Nanobody swaps against a Paenibacillus helix-turn-helix protein

This site posed a problem of mixed chemistry: a binder had to cover greasy helical surfaces while coping with the acidic side chains among them. The target was a helix-turn-helix conjugative transposon-like domain-containing protein from Paenibacillus, and the binder was a nanobody. All structures and outcomes here came from computation, not experiment.

Target sequence: MEKKVPQISLSEDEFIELLLLARQNNKEATLRLIQHFEDDILYLSKFINMPSEDAVQSIKLELLQLIKHGSYGCITSD

Starting nanobody: QVQLVETGGGLVQAGGSLRLSCVASGGTSSIDVTGWFRQAPGKERDFVAGIIVRFGFTYYQDSVKGRFTISRDNAKNTVYLQMNSLKPEDTAVYYCKAYLRSGGSSYETYEVWGRGTLVTVSS

Co-folded model of the target and the binder:
């Protein structure tokens, strides 16, 4: 059963600050970023052909790798 | 309401390439997540690739990793699927699906399917 909760709103400056902190191994910033995308991760997980919990975990691990090591050239316009 | 239209399907030889487009039109909703699915005759509709549109995060089914690339052009409200090194097993009707957020004060999401585009890969 899907649960709908309001997401924490981030400004572009706050988002960039969290990214910089997460790359410096700040665990709170990392959690805030994953939490920010929680609904997006959940919706994407429903697309994937595997058990729901496994899909969410797989997406979170790939997102964590992107946060820690990836390029942010994909950040959208406002 | 938002409508999705797929284009770019067709007939191609094995080893060839195609680029599919999923164009969103209508409404004022923001698209959060877009995915490509495919359905071969007599089979279930299967996930192929997805993208979190606002962040550009991509995720792929294992069978297409390294061959297919999902991407976006937010200025055109378009998500692409670049399909390289195509195999006969990739023959299917390809559909895009989007999850969207309602604008305004409502905290609602909804999903929309495109009508599909046929990709045929011959040996």
């Amino acid at each position: 059963m899907e649960k709908k909760v309001p997401q924490i709103s981030l400004s572009e400056d706050e988002f960039i600050e969290l990214l910089l902190l997460a790359r410096q191994n700040n665990k709170e910033a990392t959690l805030r970023l994953i939490q920010h995308f929680e609904d997006d991760i959940l919706y994407l997980s429903k697309f994937i052909n595997m058990p729901s919990e496994d899909a969410v975990q797989s997406i979170k691990l790939e997102l964590l790798q992107l946060i820690k090591h990836g390029s942010y050239g994909c950040i959208t316009s406002d | 309401q938002v409508q999705l239209v797929e284009t770019g399907g067709g007939l191609v030889q094995a080893g060839g390439s195609l680029r599919l487009s999923c164009v969103a039109s209508g409404g004022t909703s923001s698209i959060d997540v877009t995915g490509w699915f495919r359905q071969a005759p007599g089979k279930e509709r299967d996930f192929v690739a997805g993208i979190i549109v606002r962040f550009g995060f991509t995720y792929y089914q294992d069978s297409v990793k390294g061959r297919f690339t999902i991407s976006r052009d937010n200025a055109k409200n378009t998500v692409y699927l670049q399909m390289n090194s195509l195999k006969p097993e990739d023959t299917a009707v390809y559909y895009c699906k989007a999850y969207l957020r309602s604008g305004g004060s409502s905290y609602e999401t909804y999903e929309v399917w495109g009508r599909g585009t046929l990709v045929t890969v011959s040996s």

Numbering runs sequentially along each chain, with no antibody scheme. Each variant was built on the best design so far and compared with it.

The first variant was R54E, in CDR2. The arginine hydrogen-bonded to target H36, packed on target F37 and formed a salt bridge with target D40. Put simply, R54E was predicted to make the binder stick less tightly. Glutamate kept contact with H36 and F37 but placed a negative charge near D40, probably turning attraction into repulsion.

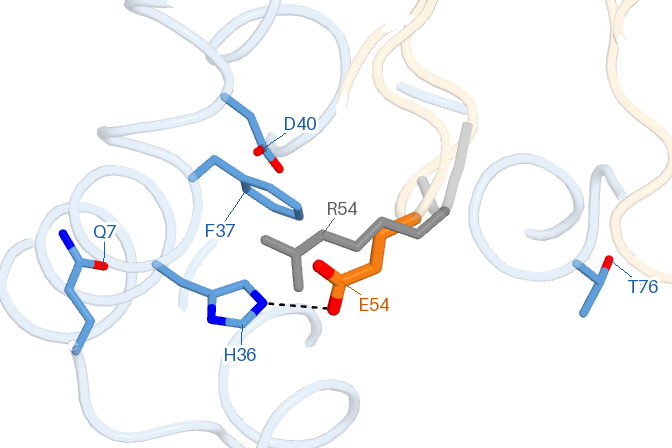
R54E near target H36, F37 and D40, with the old side chain gray, the new one orange and target residues blue. Throughout, dashed lines are the polar contacts of just the one model drawn; some don't hold up in repeat predictions, and the text doesn't count them.

Next came I52F, at a CDR2 isoleucine that rested against target D40. Set against the starting design, its predicted binding was far inferior. No reliable pose emerged, so there were no contacts to explain the loss.

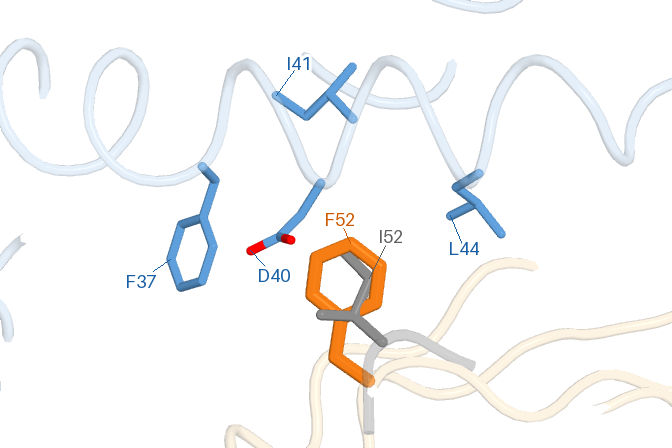
I52F with target F37, D40, I41 and L44.

D32K replaced a CDR1 aspartate that sat close to the like charge of target D40. The swap greatly helped predicted binding, and this became the best design so far. The pose shifted, with lysine forming salt bridges to target D39 and D40 and binder R54 reaching the backbone of target L10. Trading repulsion for attraction was the likely reason.

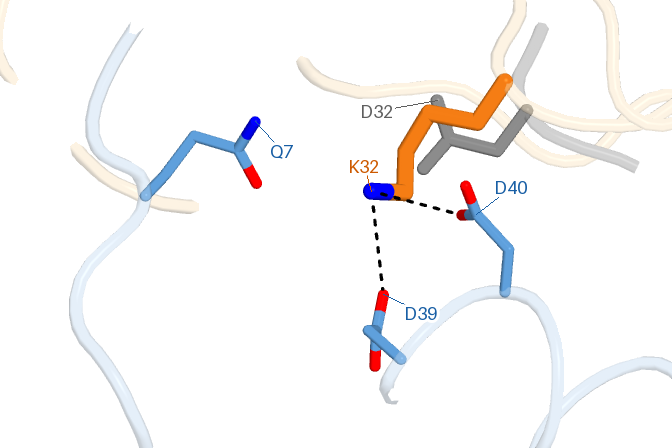
D32K with target Q7, D39 and D40.

With K32 carried forward, E111I removed a CDR3 glutamate that hydrogen-bonded to and packed on target Y43. In the model, this made the binder hold less tightly. Isoleucine found no steady contact, the pose moved and binder K32 lost its salt bridges. The glutamate may have helped hold the orientation that K32 needed.

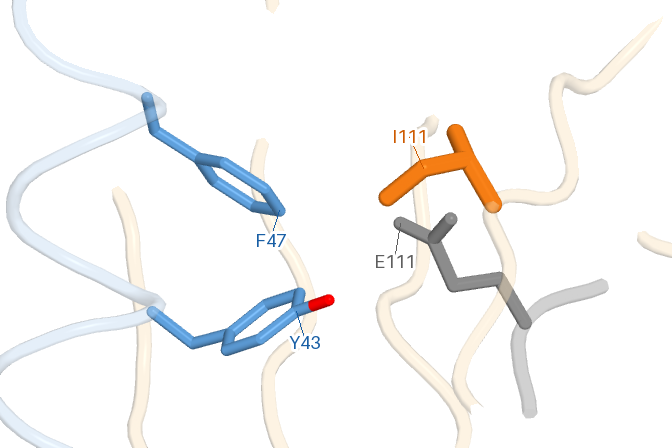
E111I with target Y43 and F47.

R101Y/E111K changed that same glutamate along with a CDR3 arginine that now only grazed target Q7. The pair's computed binding was inferior. Y101 packed on target Y43, but K111 had no stable partner, and the shifted pose again lacked the K32 salt bridges. That resembled E111I, although the two swaps could not be judged separately.

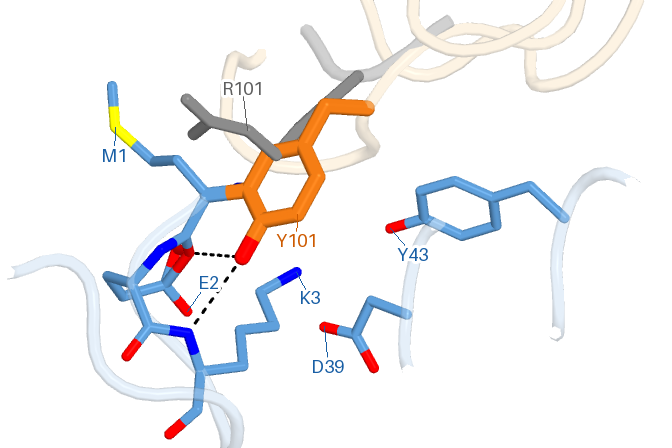
R101Y with target D39 and Y43, with the old binder laid onto the new pose.

R101K changed only the arginine at the edge of target Q7. It neither helped nor hurt predicted binding and was not kept. Lysine made no lasting contact, suggesting that this position contributed little in this pose.

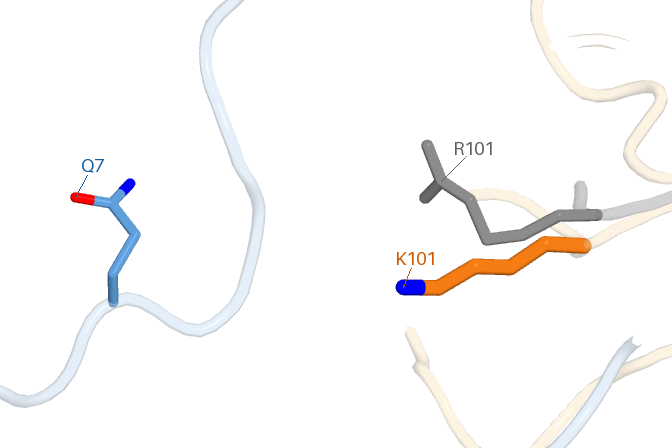
R101K beside target Q7.

R54D/Y107Q came next. Binder R54 then bonded to the backbone of target L10, paired with target E12 and packed on target F15 and F37, while Y107 in CDR3 lay against target K4. The pair was predicted to stick much less tightly. D54 merely brushed target Y72, Q107 had no steady contact, and the K32 salt bridges disappeared. A short acid seemed a poor replacement for an arginine facing E12, but Y107Q may have shared the blame.

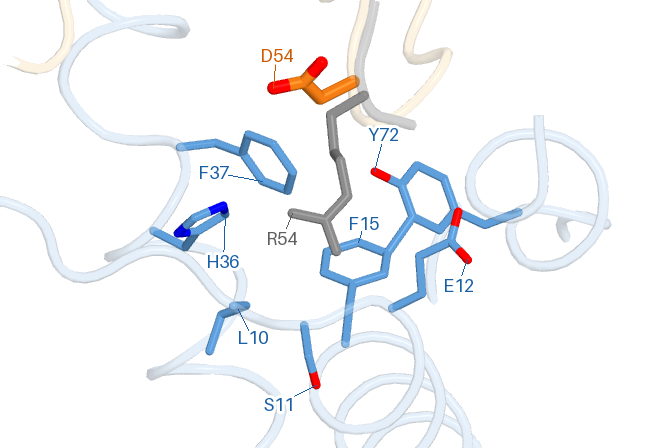
R54D with target L10, E12, F15 and F37.

G50D put an acid in place of a CDR2 glycine that just skimmed target L44. Against the best design so far, its modelled binding was far inferior. It could not be placed with confidence. Plausibly there was little room, or a charge was costly beside that greasy leucine.

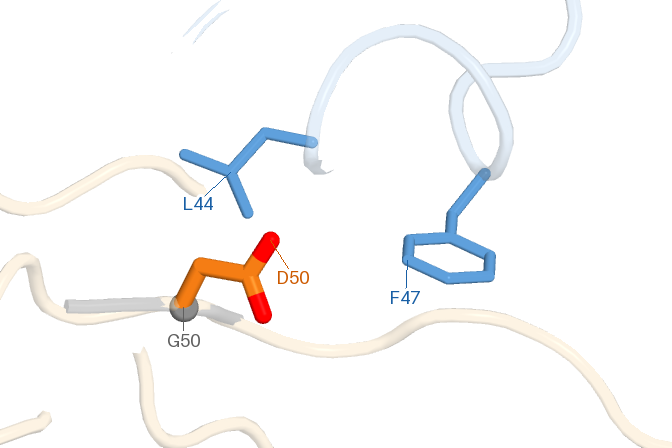
G50D near target L44 and F47, with the variant laid onto the earlier design's pose.

F57W enlarged a CDR2 ring that packed on target I59, E62, L63 and L66. This badly hurt predicted binding. Tryptophan touched the same residues, but the pose shifted and binder K32 lost D39 and D40. The bigger ring probably fitted only by displacing the rest of the nanobody.

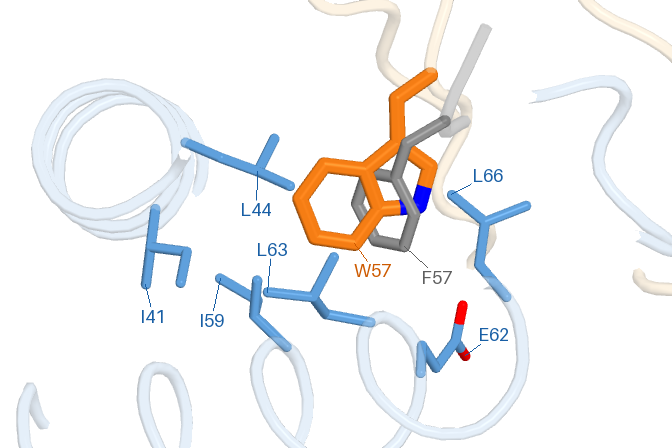
F57W with target I59, E62, L63 and L66.

Y107F removed the hydroxyl from the tyrosine lying against target K4. The binder was expected to stick about as before, and the swap was dropped. Phenylalanine settled on target P6 instead, so the hydroxyl appeared dispensable.

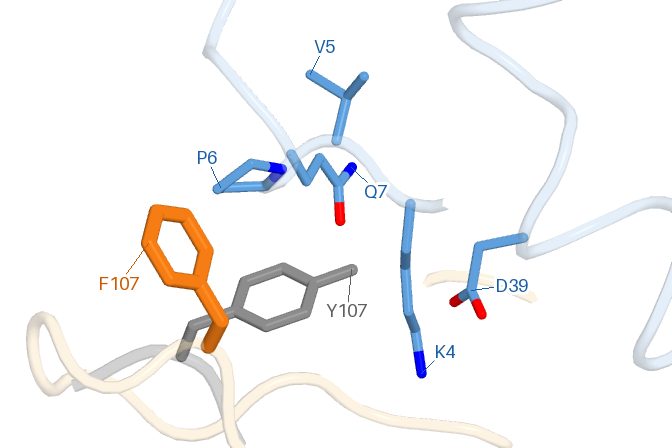
Y107F with target K4 and P6.

Y99R replaced a CDR3 tyrosine that hydrogen-bonded to target D39 and packed on it and target Y43. Its predicted binding was essentially indistinguishable, so tyrosine stayed. Arginine formed salt bridges with D39 and D40 and still lay on Y43, while binder K32 stopped packing on D40. A further positive charge perhaps added little where K32 already served those acids.

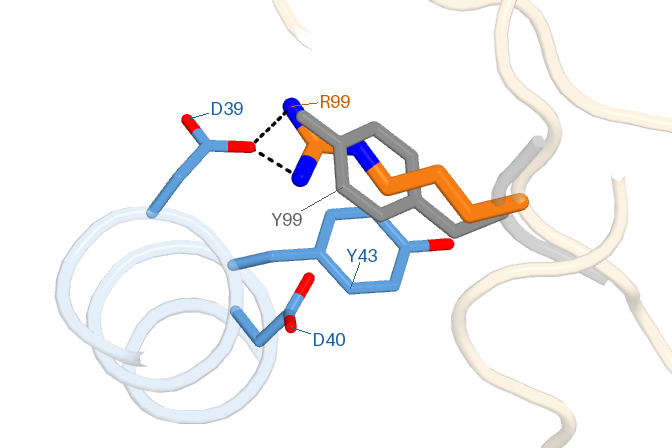
Y99R with target D39, D40 and Y43.

I52F was then tried on the K32 design, where the isoleucine touched target F37, D40 and L44. Here it helped predicted binding and became the best design so far. The ring kept those contacts and reached target I41, probably filling the hydrophobic space more fully. Only D32K separated this background from the earlier attempt, which suggested that the ring depended on the pose K32 brought.

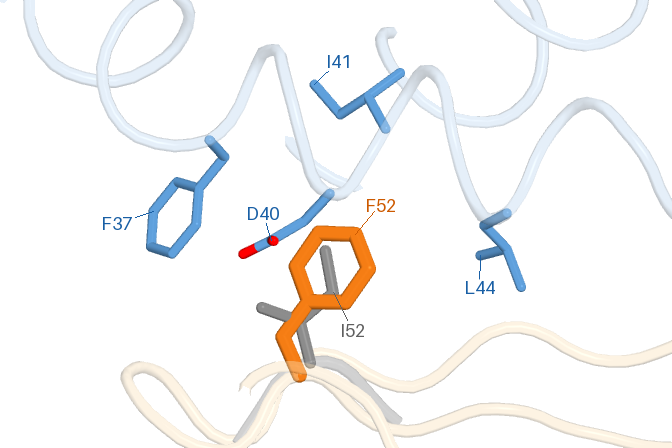
I52F in the K32 design, with target F37, D40, I41 and L44.

Y59F/K97L was built on the K32/F52 design. Binder Y59, in CDR2, hydrogen-bonded to target S58 and packed on target L44, I48, S58, I59 and E62, while K97 in CDR3 hydrogen-bonded to target Y43. The pair was modelled as sticking far less tightly, with no dependable pose. Each swap removed a hydrogen-bonding group, and either or both could have been responsible.

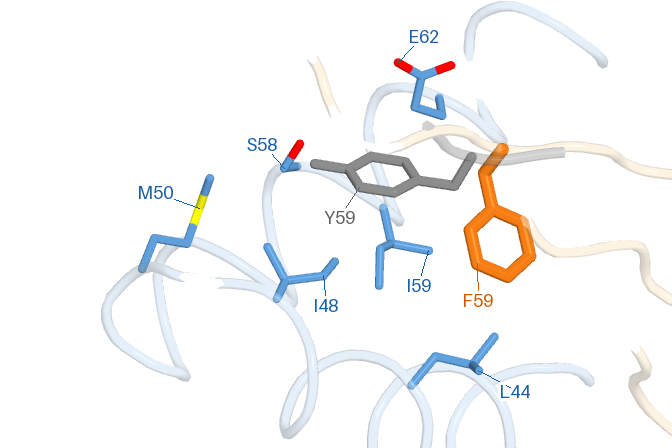
Y59F with target L44, I48, S58, I59 and E62.

V33M lengthened a CDR1 valine that sat against target D40. Its computed binding was far inferior. Methionine lay on target Y43 and L44 instead, while binder F52 lost target I41 and binder Y99 lost target D39. The longer chain seemed to unsettle its neighbours.

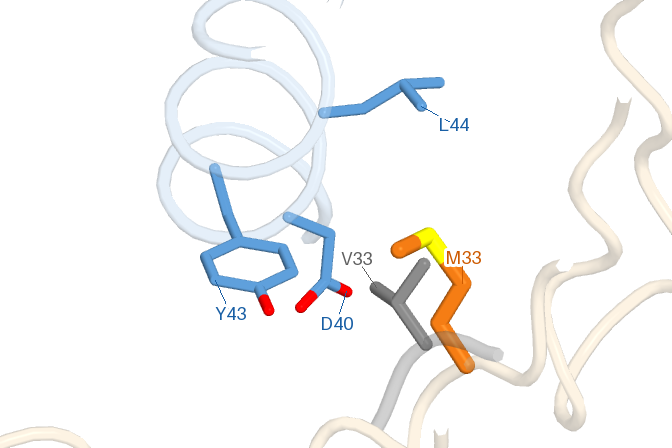
V33M with target D40, Y43 and L44.

F52A cut away the ring that contacted target F37, D40, I41 and L44. This severely hurt predicted binding, and no trustworthy pose was found. A methyl group presumably left too much of that space empty.

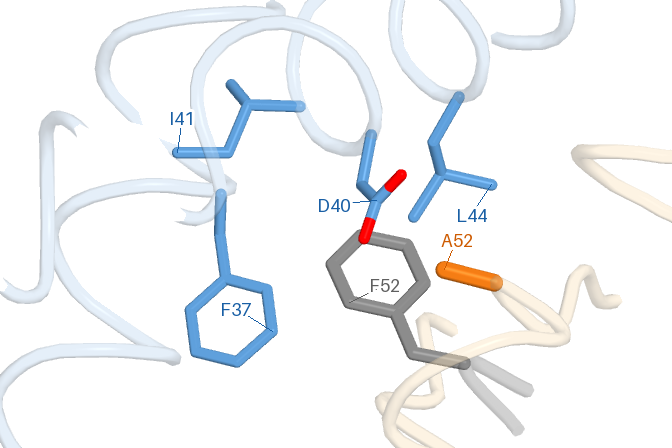
F52A with target F37, D40, I41 and L44.

F55I/E111D shrank two side chains. Binder F55, in CDR2, packed on target F15, L19, F37, L63, L66, I67 and Y72, and E111 bonded to target Y43. Together, the swaps were predicted to make the binder stick more tightly, and both were carried forward. I55 retained F15, F37, L63 and L66, and D111 kept the hydrogen bond and packing with Y43, although binder K97 lost its own bond to that tyrosine. The contacts did not explain the gain, and neither swap was tested alone.

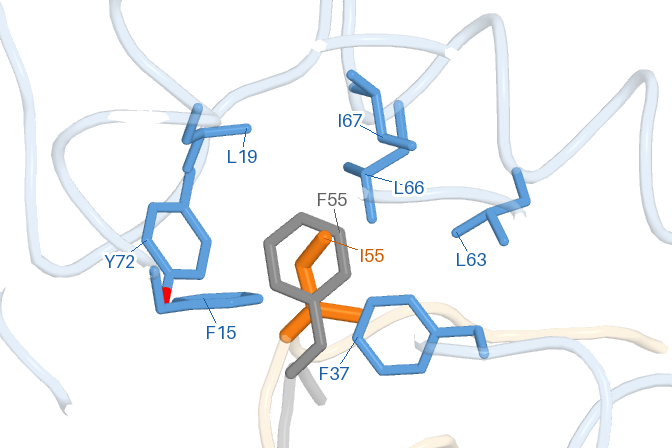
F55I with target F15, F37, L63 and L66.

On that design, F52V put a small branched side chain where the ring met target F37, D40, I41 and L44. Its predicted binding was inferior. Valine reached only F37 and D40, and binder Y59 lost packing on target L44 and S58. Too little bulk was again the likely cause.

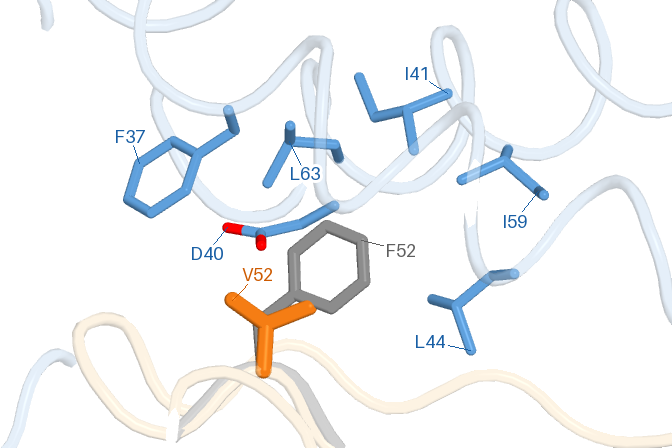
F52V with target F37, D40, I41 and L44.

R54S removed an arginine that by then hydrogen-bonded to target H36 and the backbone of target L10 and S11, paired with target E12 and packed on target F15. The swap hurt modelled binding. Serine hardly reached target F37 and replaced none of those interactions. Since even a neutral residue lost ground, arginine's reach and charge probably mattered in themselves.

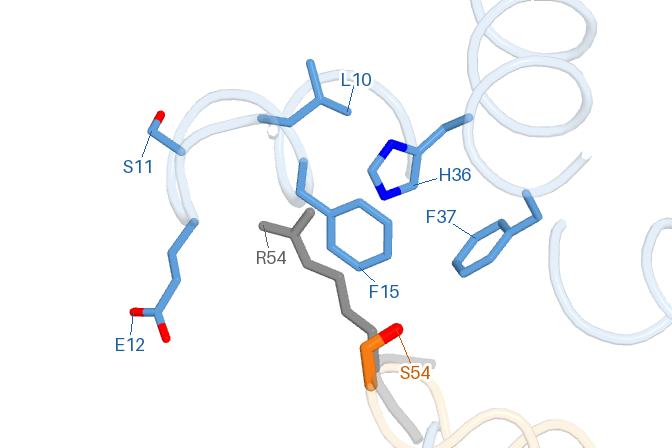
R54S with target L10, S11, E12, F15 and H36.

F52L/Y99H changed both the ring on target F37, D40, I41 and L44 and the tyrosine on target D39 and Y43. The binder was predicted to stick less tightly. Leucine missed I41, histidine kept only Y43, and binder K32 lost its salt bridge to D39. Both sites looked less well engaged, so the loss could not be assigned to one.

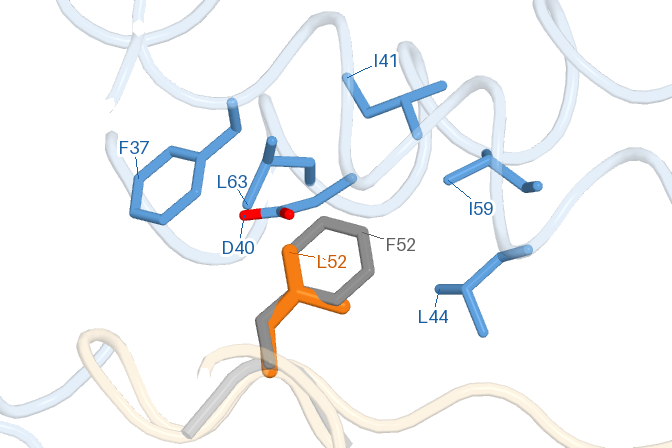
F52L with target F37, D40, I41 and L44.

The overall best design was D32K/I52F/F55I/E111D. It had a confidently modelled interface and was predicted to bind far better than the start.

Final nanobody: QVQLVETGGGLVQAGGSLRLSCVASGGTSSIKVTGWFRQAPGKERDFVAGIFVRIGFTYYQDSVKGRFTISRDNAKNTVYLQMNSLKPEDTAVYYCKAYLRSGGSSYETYDVWGRGTLVTVSS

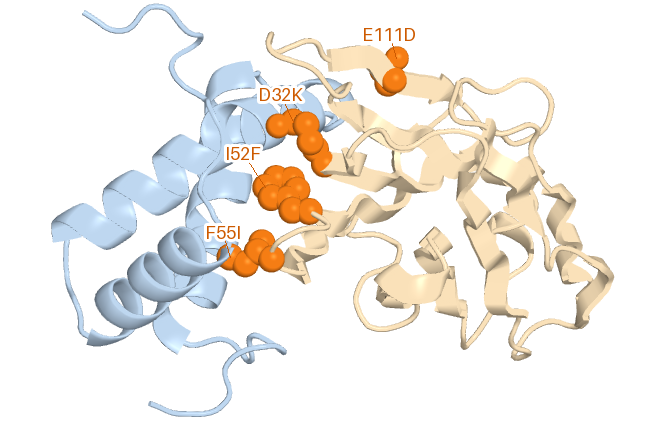
The final complex, with the target pale blue, the binder pale orange and the side chains that differ from the start as orange spheres.

The predictions favored a binder that met the target's acids with well-placed positive charges: lysine at 32 for target D39 and D40, and arginine at 54 for target E12 and the nearby backbone. They also favored an acid at binder 111, hydrogen-bonded to target Y43. Tyrosine and arginine served about equally at 99, and the conservative swaps at 101 and 107 made little difference.

On the greasy surface, the predictions favored a close fit. Binder 52 did best as phenylalanine against target F37, I41 and L44, provided K32 was present. The best design used I55, tested only alongside D111, against target F15, F37, L63 and L66, with F57 over target I59, L63 and L66 and Y59 bonded to target S58. The changes to avoid were acids at binder 32, 50 or 54, a small residue at 52 or 54, methionine at 33, tryptophan at 57, and removing the polar groups at 59 and 97 together.